# Binding the helix-and-strand surface of an ABM domain protein

The surface covered by the binder in this study lay on an ABM domain-containing protein from Actinomycetes. It was largely nonpolar, combining helical segments with adjoining loops and part of a strand. Glycines and alanines sat among its larger hydrophobic residues, leaving stretches of backbone open to approach. The starting design, a helical minibinder of 68 residues, laid its first helix across this surface.

Target sequence: MSPVIVVATISPKPGEEAAVRDAVLAAIPQVHAEPGCGKYALHEATGDSTDLVMIERWESMEALAAHGKAPALAELGKAIGNLLAAPLDVKTFTAVPAGDDDKGAV

Starting binder: SESVEDAKAELQFYAAMNQAILKALREQAENNGDESLAKEYREFLKSYRDEVNKALKELEEEEEEEED

Predicted structure:
Amino acid sequence: MSPVIVVATISPKPGEEAAVRDAVLAAIPQVHAEPGCGKYALHEATGDSTDLVMIERWESMEALAAHGKAPALAELGKAIGNLLAAPLDVKTFTAVPAGDDDKGAV
Amino acid sequence: SESVEDAKAELQFYAAMNQAILKALREQAENNGDESLAKEYREFLKSYRDEVNKALKELEEEEEEEED
């Protein structure tokens, strides 16, 4: 099974930035408990953008698919779906390993 | 209205993630040259999009009834 990397961009409506960030942060412990979650880490954009980026590693595509059906994501959608200026931008990747095992793959 | 609007937003949030997953499965099959599997994922992705759009339309119809 190959790990899957996800980069999900979350774009809050003006004025909703803190509420979105706090709700996403609150969801993290439950996502970390999901089978096959290797990484689920929230990032803020540098500069003027208020976008948040979740960088994720799932053990397999099957683990990622299960995450898509899991209660944490459904609960997050209920909490913040109406607070977003645009739909989630979700992109998936697989590693192209190189060099140091730690440094050359997420 | 707020309840229906929240349901639509929740569905759209959930659908965005799951459509991206299905696209990734299709692309992986295409890159691997597994044309039979790629076709299956293309059809499933289309079916999923249709079901999401149908559900959104049904919620919009409920919203109109509640607002009136």

At each step, a script edited the baseline, meaning the best design so far. All structures and binding effects described here were computed predictions, and none was measured.

## The face of the first helix

The first step changed binder Met17 to Gln, and the variant was predicted to bind worse. Both side chains, midway along the first helix, rested against target Leu73 and Val90. Since the partners were unchanged, the likely cost lay in placing a polar amide against hydrocarbon. Methionine was kept.

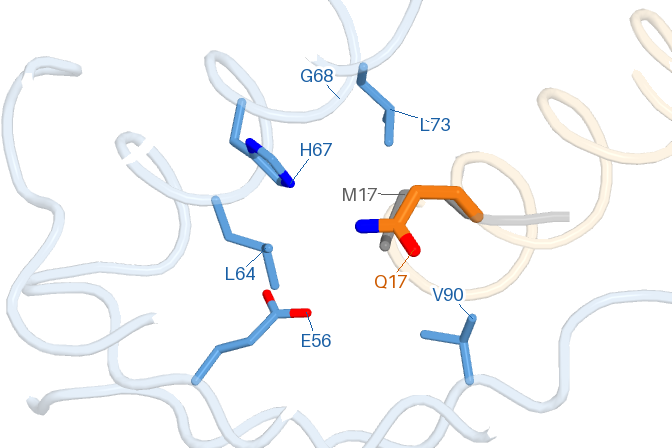
Binder Met17 to Gln near target Leu73 and Val90, with the old side chain in gray, the new one in orange and target residues in blue. Each close-up shows one of several predicted models, with close polar atoms joined by dashes; the text follows the consensus of the predictions, so the two can differ.

Changing binder Ile21 to Phe gave a poorer predicted binder and was not retained. Isoleucine had lain against target Leu64 and Ala65, whereas the ring met Leu64 and Gly68. Binder Phe13 also lost target Gly81, and binder Tyr14 lost target Leu73, suggesting that the added bulk disturbed the seating of the helix.

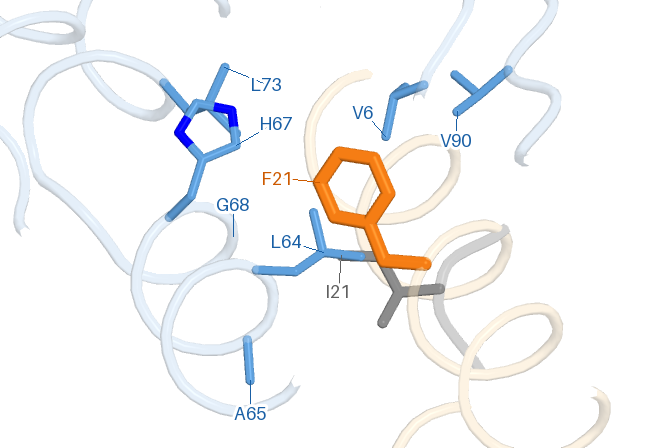
Binder Ile21 to Phe beside target Leu64, Ala65 and Gly68.

Next, binder Ala9 to Gly brought a predicted gain and entered the baseline. Alanine had pressed against the target loop at Gly81 and Asn82, which glycine only grazed, and binder Tyr14 lost its contact with target Leu73. Removing the methyl group may have eased crowding, but the contacts alone did not explain the gain.

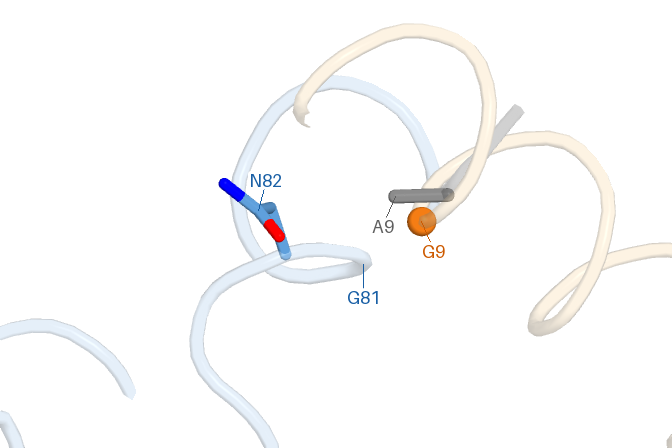
Binder Ala9 to Gly opposite target Gly81 and Asn82.

Binder Gly9 to Gln, combined with Ile21 to Val, produced a large predicted loss. Gln9 and binder Asp6 both came to rest on target Asn82, while Val21 still reached target Leu64 and Ala65. Glutamine may have crowded the loop, or the shorter valine may have filled its site less fully. The step could not separate these possibilities, and both edits were dropped.

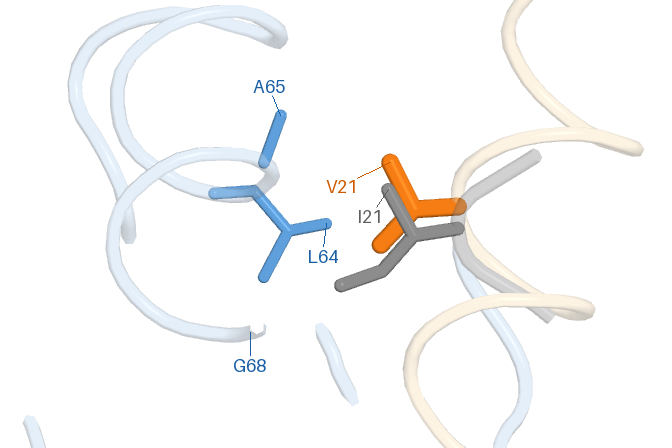
Binder Ile21 to Val with target Leu64, Ala65 and Gly68.

With Phe13 to Leu and Asn18 to Ala, the binder was far less likely to bind, by the model. Phe13 had occupied a broad nonpolar site formed by target Leu73, Leu76, Gly77, Ile80, Gly81, Leu84 and Leu88. Asn18 had hydrogen-bonded to the backbone of target Gly68. Leucine offers less surface than an aromatic ring, and alanine's side chain cannot hydrogen-bond, so either edit could have been responsible. The variant could not be placed reliably on the target and was discarded.

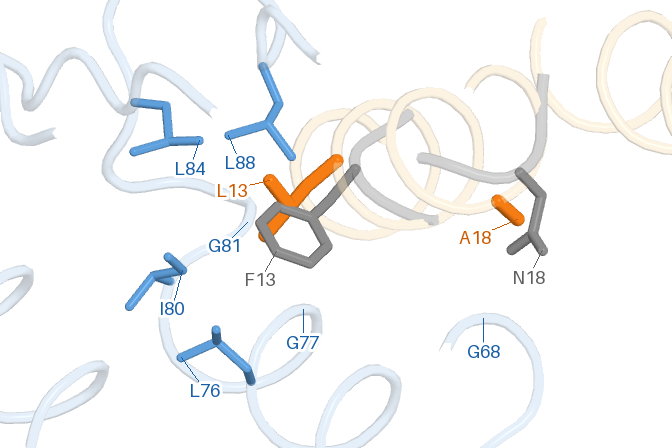
Binder Phe13 to Leu and Asn18 to Ala, with target residues including Gly68, Leu76, Ile80 and Leu88.

Binder Met17 to Asp and Leu25 to Ser were together predicted to be very harmful. Asp17 kept target Leu73 but no longer reached Leu88 or Val90, both of which methionine touched in this baseline. Ser25 stayed against target Met61, joined by binder Gln28. A charge beside nonpolar residues and a smaller hydrophobic surface were both plausible costs, and the baseline stood.

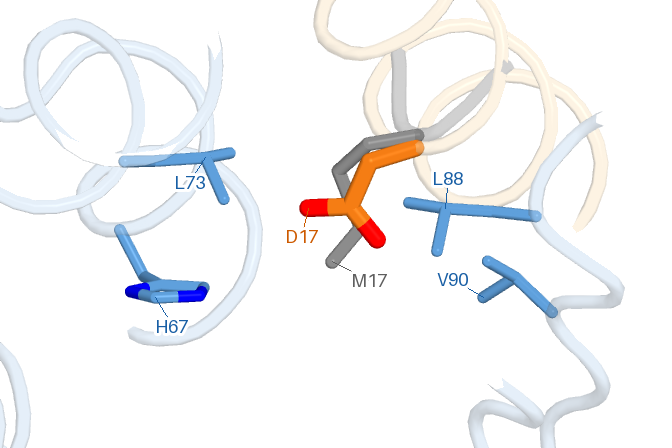
Binder Met17 to Asp near target Leu73, Leu88 and Val90.

The following step, binder Phe13 to Gly with Ala24 to Glu, gave a predicted loss and was rejected. Gly13 retained only a glancing contact with target Gly81, and position 24 exchanged target Met61 and Thr92 for Val90. The binder shifted, bringing its Met17 onto target Leu76, Gly77 and Ile80, while its Glu10, Tyr14 and Ala20 lost interactions. Methionine thus appeared to fill part of the site vacated by the ring, which may have cushioned the loss.

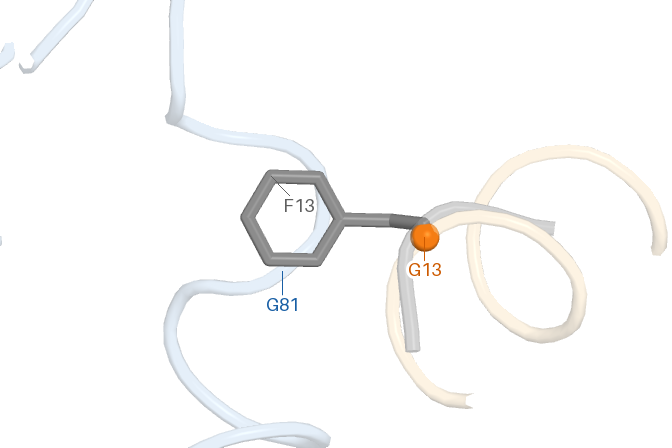
Binder Phe13 to Gly near target Gly81, with the old binder superimposed on the new pose.

A binder carrying Ala16 to Gly and Ala20 to Ser was predicted to bind much worse. Ala16 had only brushed target Leu88, and Ala20 had sat against Val90 in the target strand. No dependable pose emerged for comparison. Both replacements favor helices less than alanine does, and both reduce nonpolar character, so the helix or its fit may have suffered. The alanines stayed.

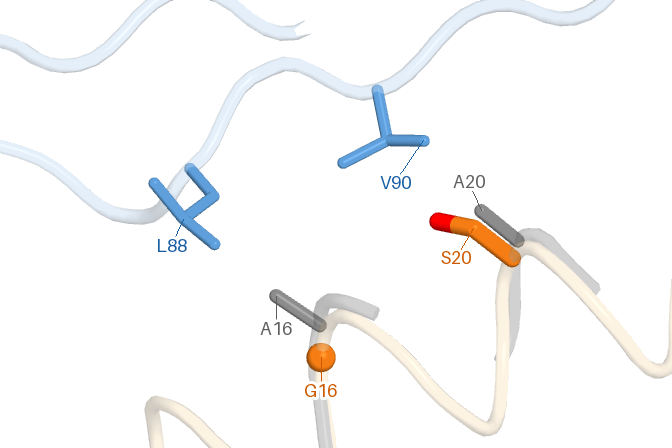
Binder Ala16 to Gly and Ala20 to Ser, with target Leu88 and Val90.

## The Met61 end of the target site and the central patch

Binder Leu25 to Ile and Glu40 to Leu yielded a large predicted gain, and both were carried forward. Position 25 remained on target Met61. In the second helix, Glu40 had made no lasting contact, but Leu40 lay across target Met61, Glu62 and Ala65. Binder Gln28 and Leu37 also gained target Met61, and binder Phe44 gained target Ala65, although binder Tyr14 lost its hydrogen bond to target Gly68 and its contact with Ala74.

The second helix had therefore joined the interface. Leucine plausibly encouraged this by supplying hydrophobic surface and removing a negative charge near target Glu62, but neither edit was tested alone.

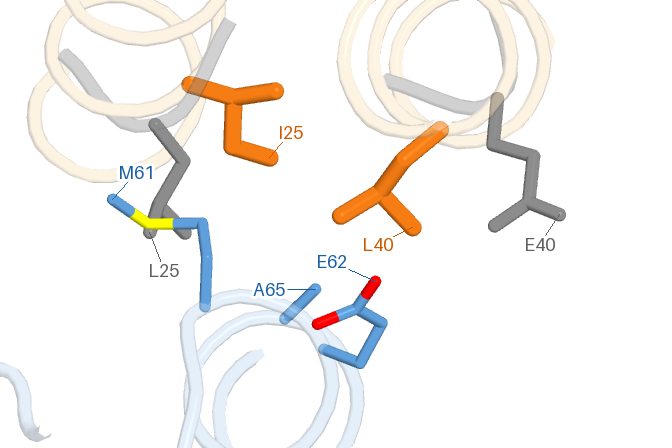
Binder Glu40 to Leu and Leu25 to Ile near target Met61, Glu62 and Ala65, with the old binder overlaid on the new pose.

Binder Met17 to Gln was then repeated on this baseline, where it was predicted to be very harmful and was again dropped. Glutamine preserved the contacts with target Leu73 and Val90. Farther away, however, binder Leu37 lost target Met61, and binder Leu40 lost target Met61 and Glu62. A polar mismatch at the center seemed able to unsettle the second helix as well.

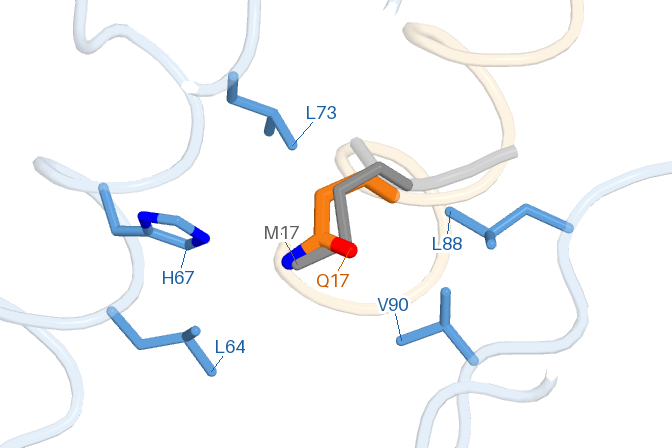
Binder Met17 to Gln among target Leu64, His67, Leu73, Leu88 and Val90.

Changing binder Ala24 to Leu and Gln28 to Arg made a much poorer predicted binder. Leu24 kept target Met61 and Thr92 and added Val4, while Arg28 remained on Met61. The contacts offered no clear explanation, although leucine may have been too bulky for the space, or the new charge poorly accommodated. Neither edit was adopted.

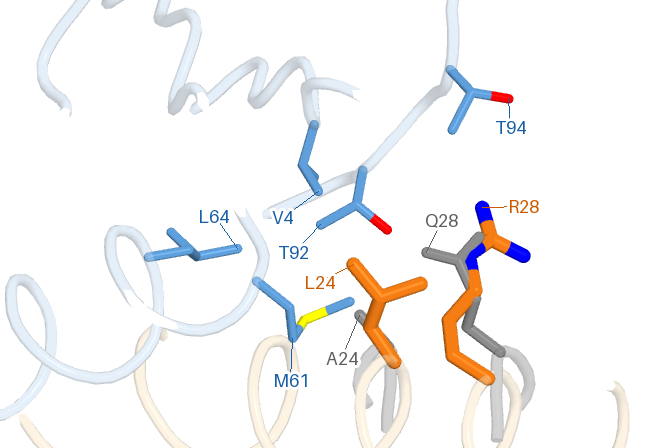
Binder Ala24 to Leu and Gln28 to Arg, with target Val4, Met61 and Thr92.

## Along the target helix and its flanks

The pairing of binder Leu37 to Ile with Phe44 to Tyr was predicted to bind worse and was set aside. Leu37 had touched target Met61, and Phe44 had touched target Ala65 and Lys69, but neither replacement held a steady contact. Binder Leu40 also came away, while binder Tyr14 regained target Ala74. Although chemically conservative, the pair apparently disengaged the second helix.

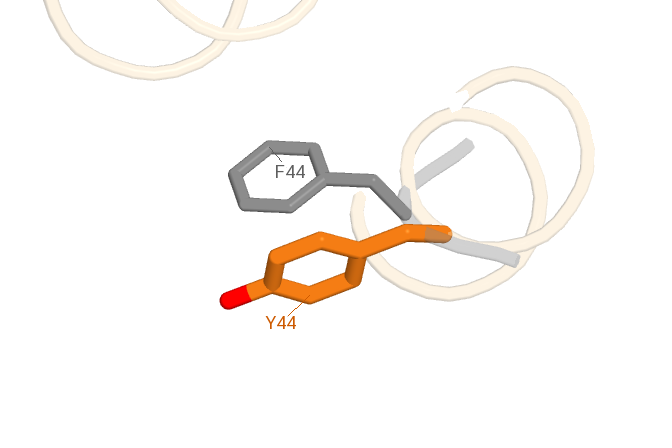
Binder Phe44 to Tyr, with the old binder laid over the new pose and no target residue near enough to draw.

A large predicted loss followed binder Ile21 to Leu with Leu40 to Gly, leaving the baseline unchanged. Leu21 added target Met61 to Leu64 and Ala65, but Gly40 had no side chain with which to reach the target. Binder Asn18 lost its hydrogen bond to target Gly68, and binder Gln28 left target Met61. A new hydrogen bond from binder Tyr14 to the backbone of target Ala74 evidently did not compensate.

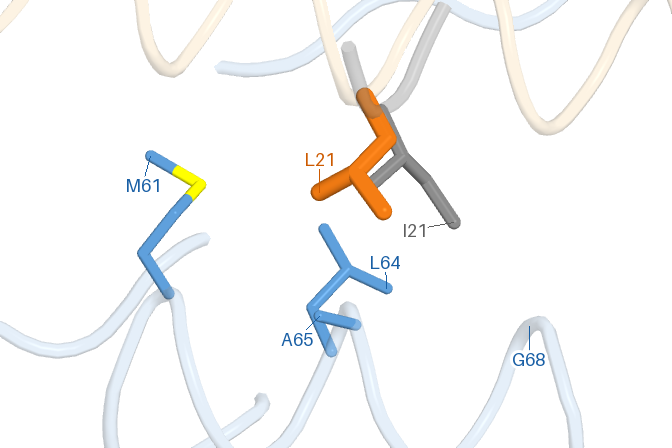
Binder Ile21 to Leu beside target Met61, Leu64, Ala65 and Gly68.

Binder Ile21 to Val with Gln28 to Asn left the design far less likely to bind, by the model, and was discarded. Each edit removed one carbon. Val21 still met target Leu64 and Ala65, but Asn28 fell short of target Met61, which binder Leu40 also lost. Valine at position 21 had now featured in two large predicted losses, though always with another edit, so its own share remained uncertain.

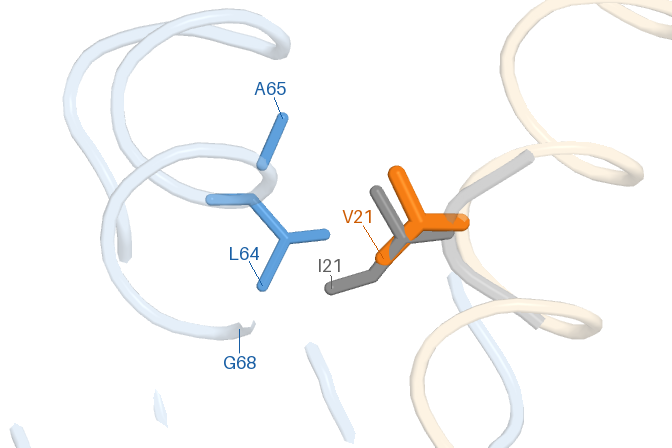
Binder Ile21 to Val facing target Leu64, Ala65 and Gly68.

On its own, binder Leu37 to Met was predicted to be harmful. Leucine's contact with target Met61 disappeared, and methionine found no stable substitute. As isoleucine had also failed to hold this contact, shape probably mattered here in addition to hydrophobicity. Leucine was retained.

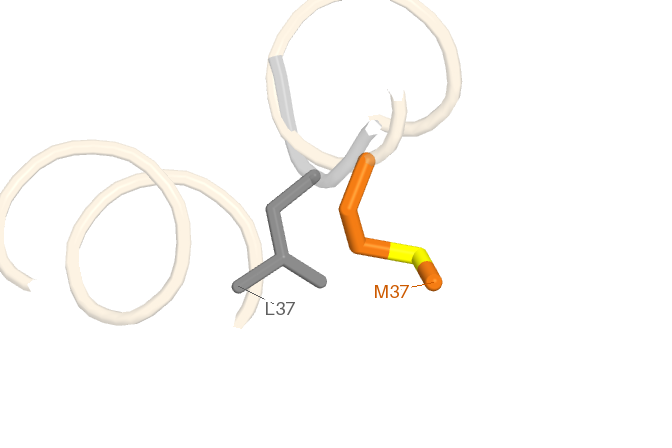
Binder Leu37 to Met, with the old binder superimposed on the new pose and no target residue within drawing distance.

With Asp6 to Ser and Ser47 to Asp, the binder was predicted to bind better, and both edits entered the baseline. Near the start of the first helix, a hydrogen bond to target Asn82 gave way to a faint contact. In the second helix, Asp47 formed a salt bridge with target Lys69, which serine had scarcely reached. The charge pair was a plausible source of the gain, although its effect was not isolated.

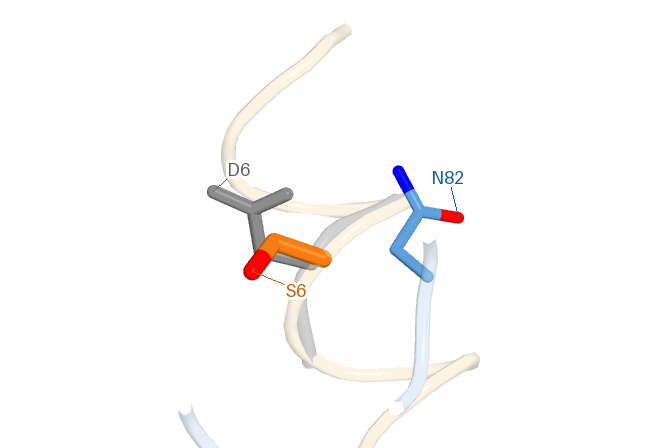
Binder Asp6 to Ser next to target Asn82.

## The interface as a whole

The best design carried Asp6 to Ser, Ala9 to Gly, Leu25 to Ile, Glu40 to Leu and Ser47 to Asp. It was predicted to bind far better than the starting design, through a confidently modelled interface involving both helices.

Final binder: SESVESAKGELQFYAAMNQAILKAIREQAENNGDESLAKLYREFLKDYRDEVNKALKELEEEEEEEED

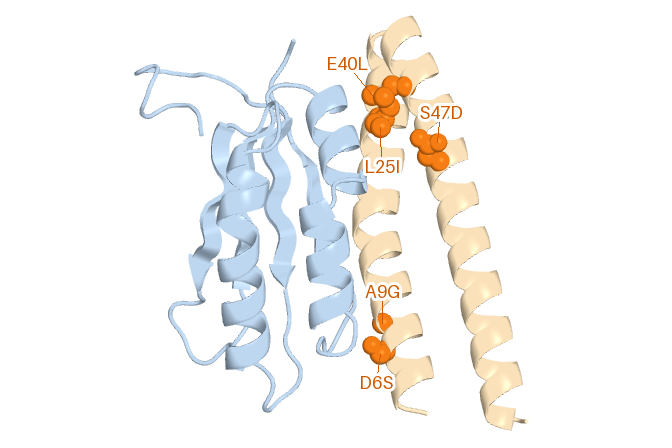
The final complex, with the target in pale blue, the binder in pale orange and side chains that differ from the start as orange spheres.

The predictions favored a first helix with a closely fitted nonpolar face. Binder Phe13 supplied an aromatic ring to the site around target Leu76 and Ile80, binder Met17 a long hydrophobic chain to target Leu73 and Val90, and binder Ile21 a branched one to target Leu64 and Ala65. Binder Asn18 added a hydrogen bond to the backbone of target Gly68. Around these, the favored binder residues were small: glycine at 9 and alanine at 16, 20 and 24.

The predictions also favored surrounding target Met61 with binder Ile25, Gln28, Leu37 and Leu40, and continuing the second helix's contact through Phe44 to an acidic residue at 47, opposite target Lys69.

The clearest things to avoid in the binder, each tested alone, were a polar amide at 17, phenylalanine at 21 and methionine at 37. Paired edits argued less directly against shrinking positions 13, 21, 28 or 40, enlarging 9 or 24, replacing the alanines at 16 and 20, or adding a hydroxyl at 44.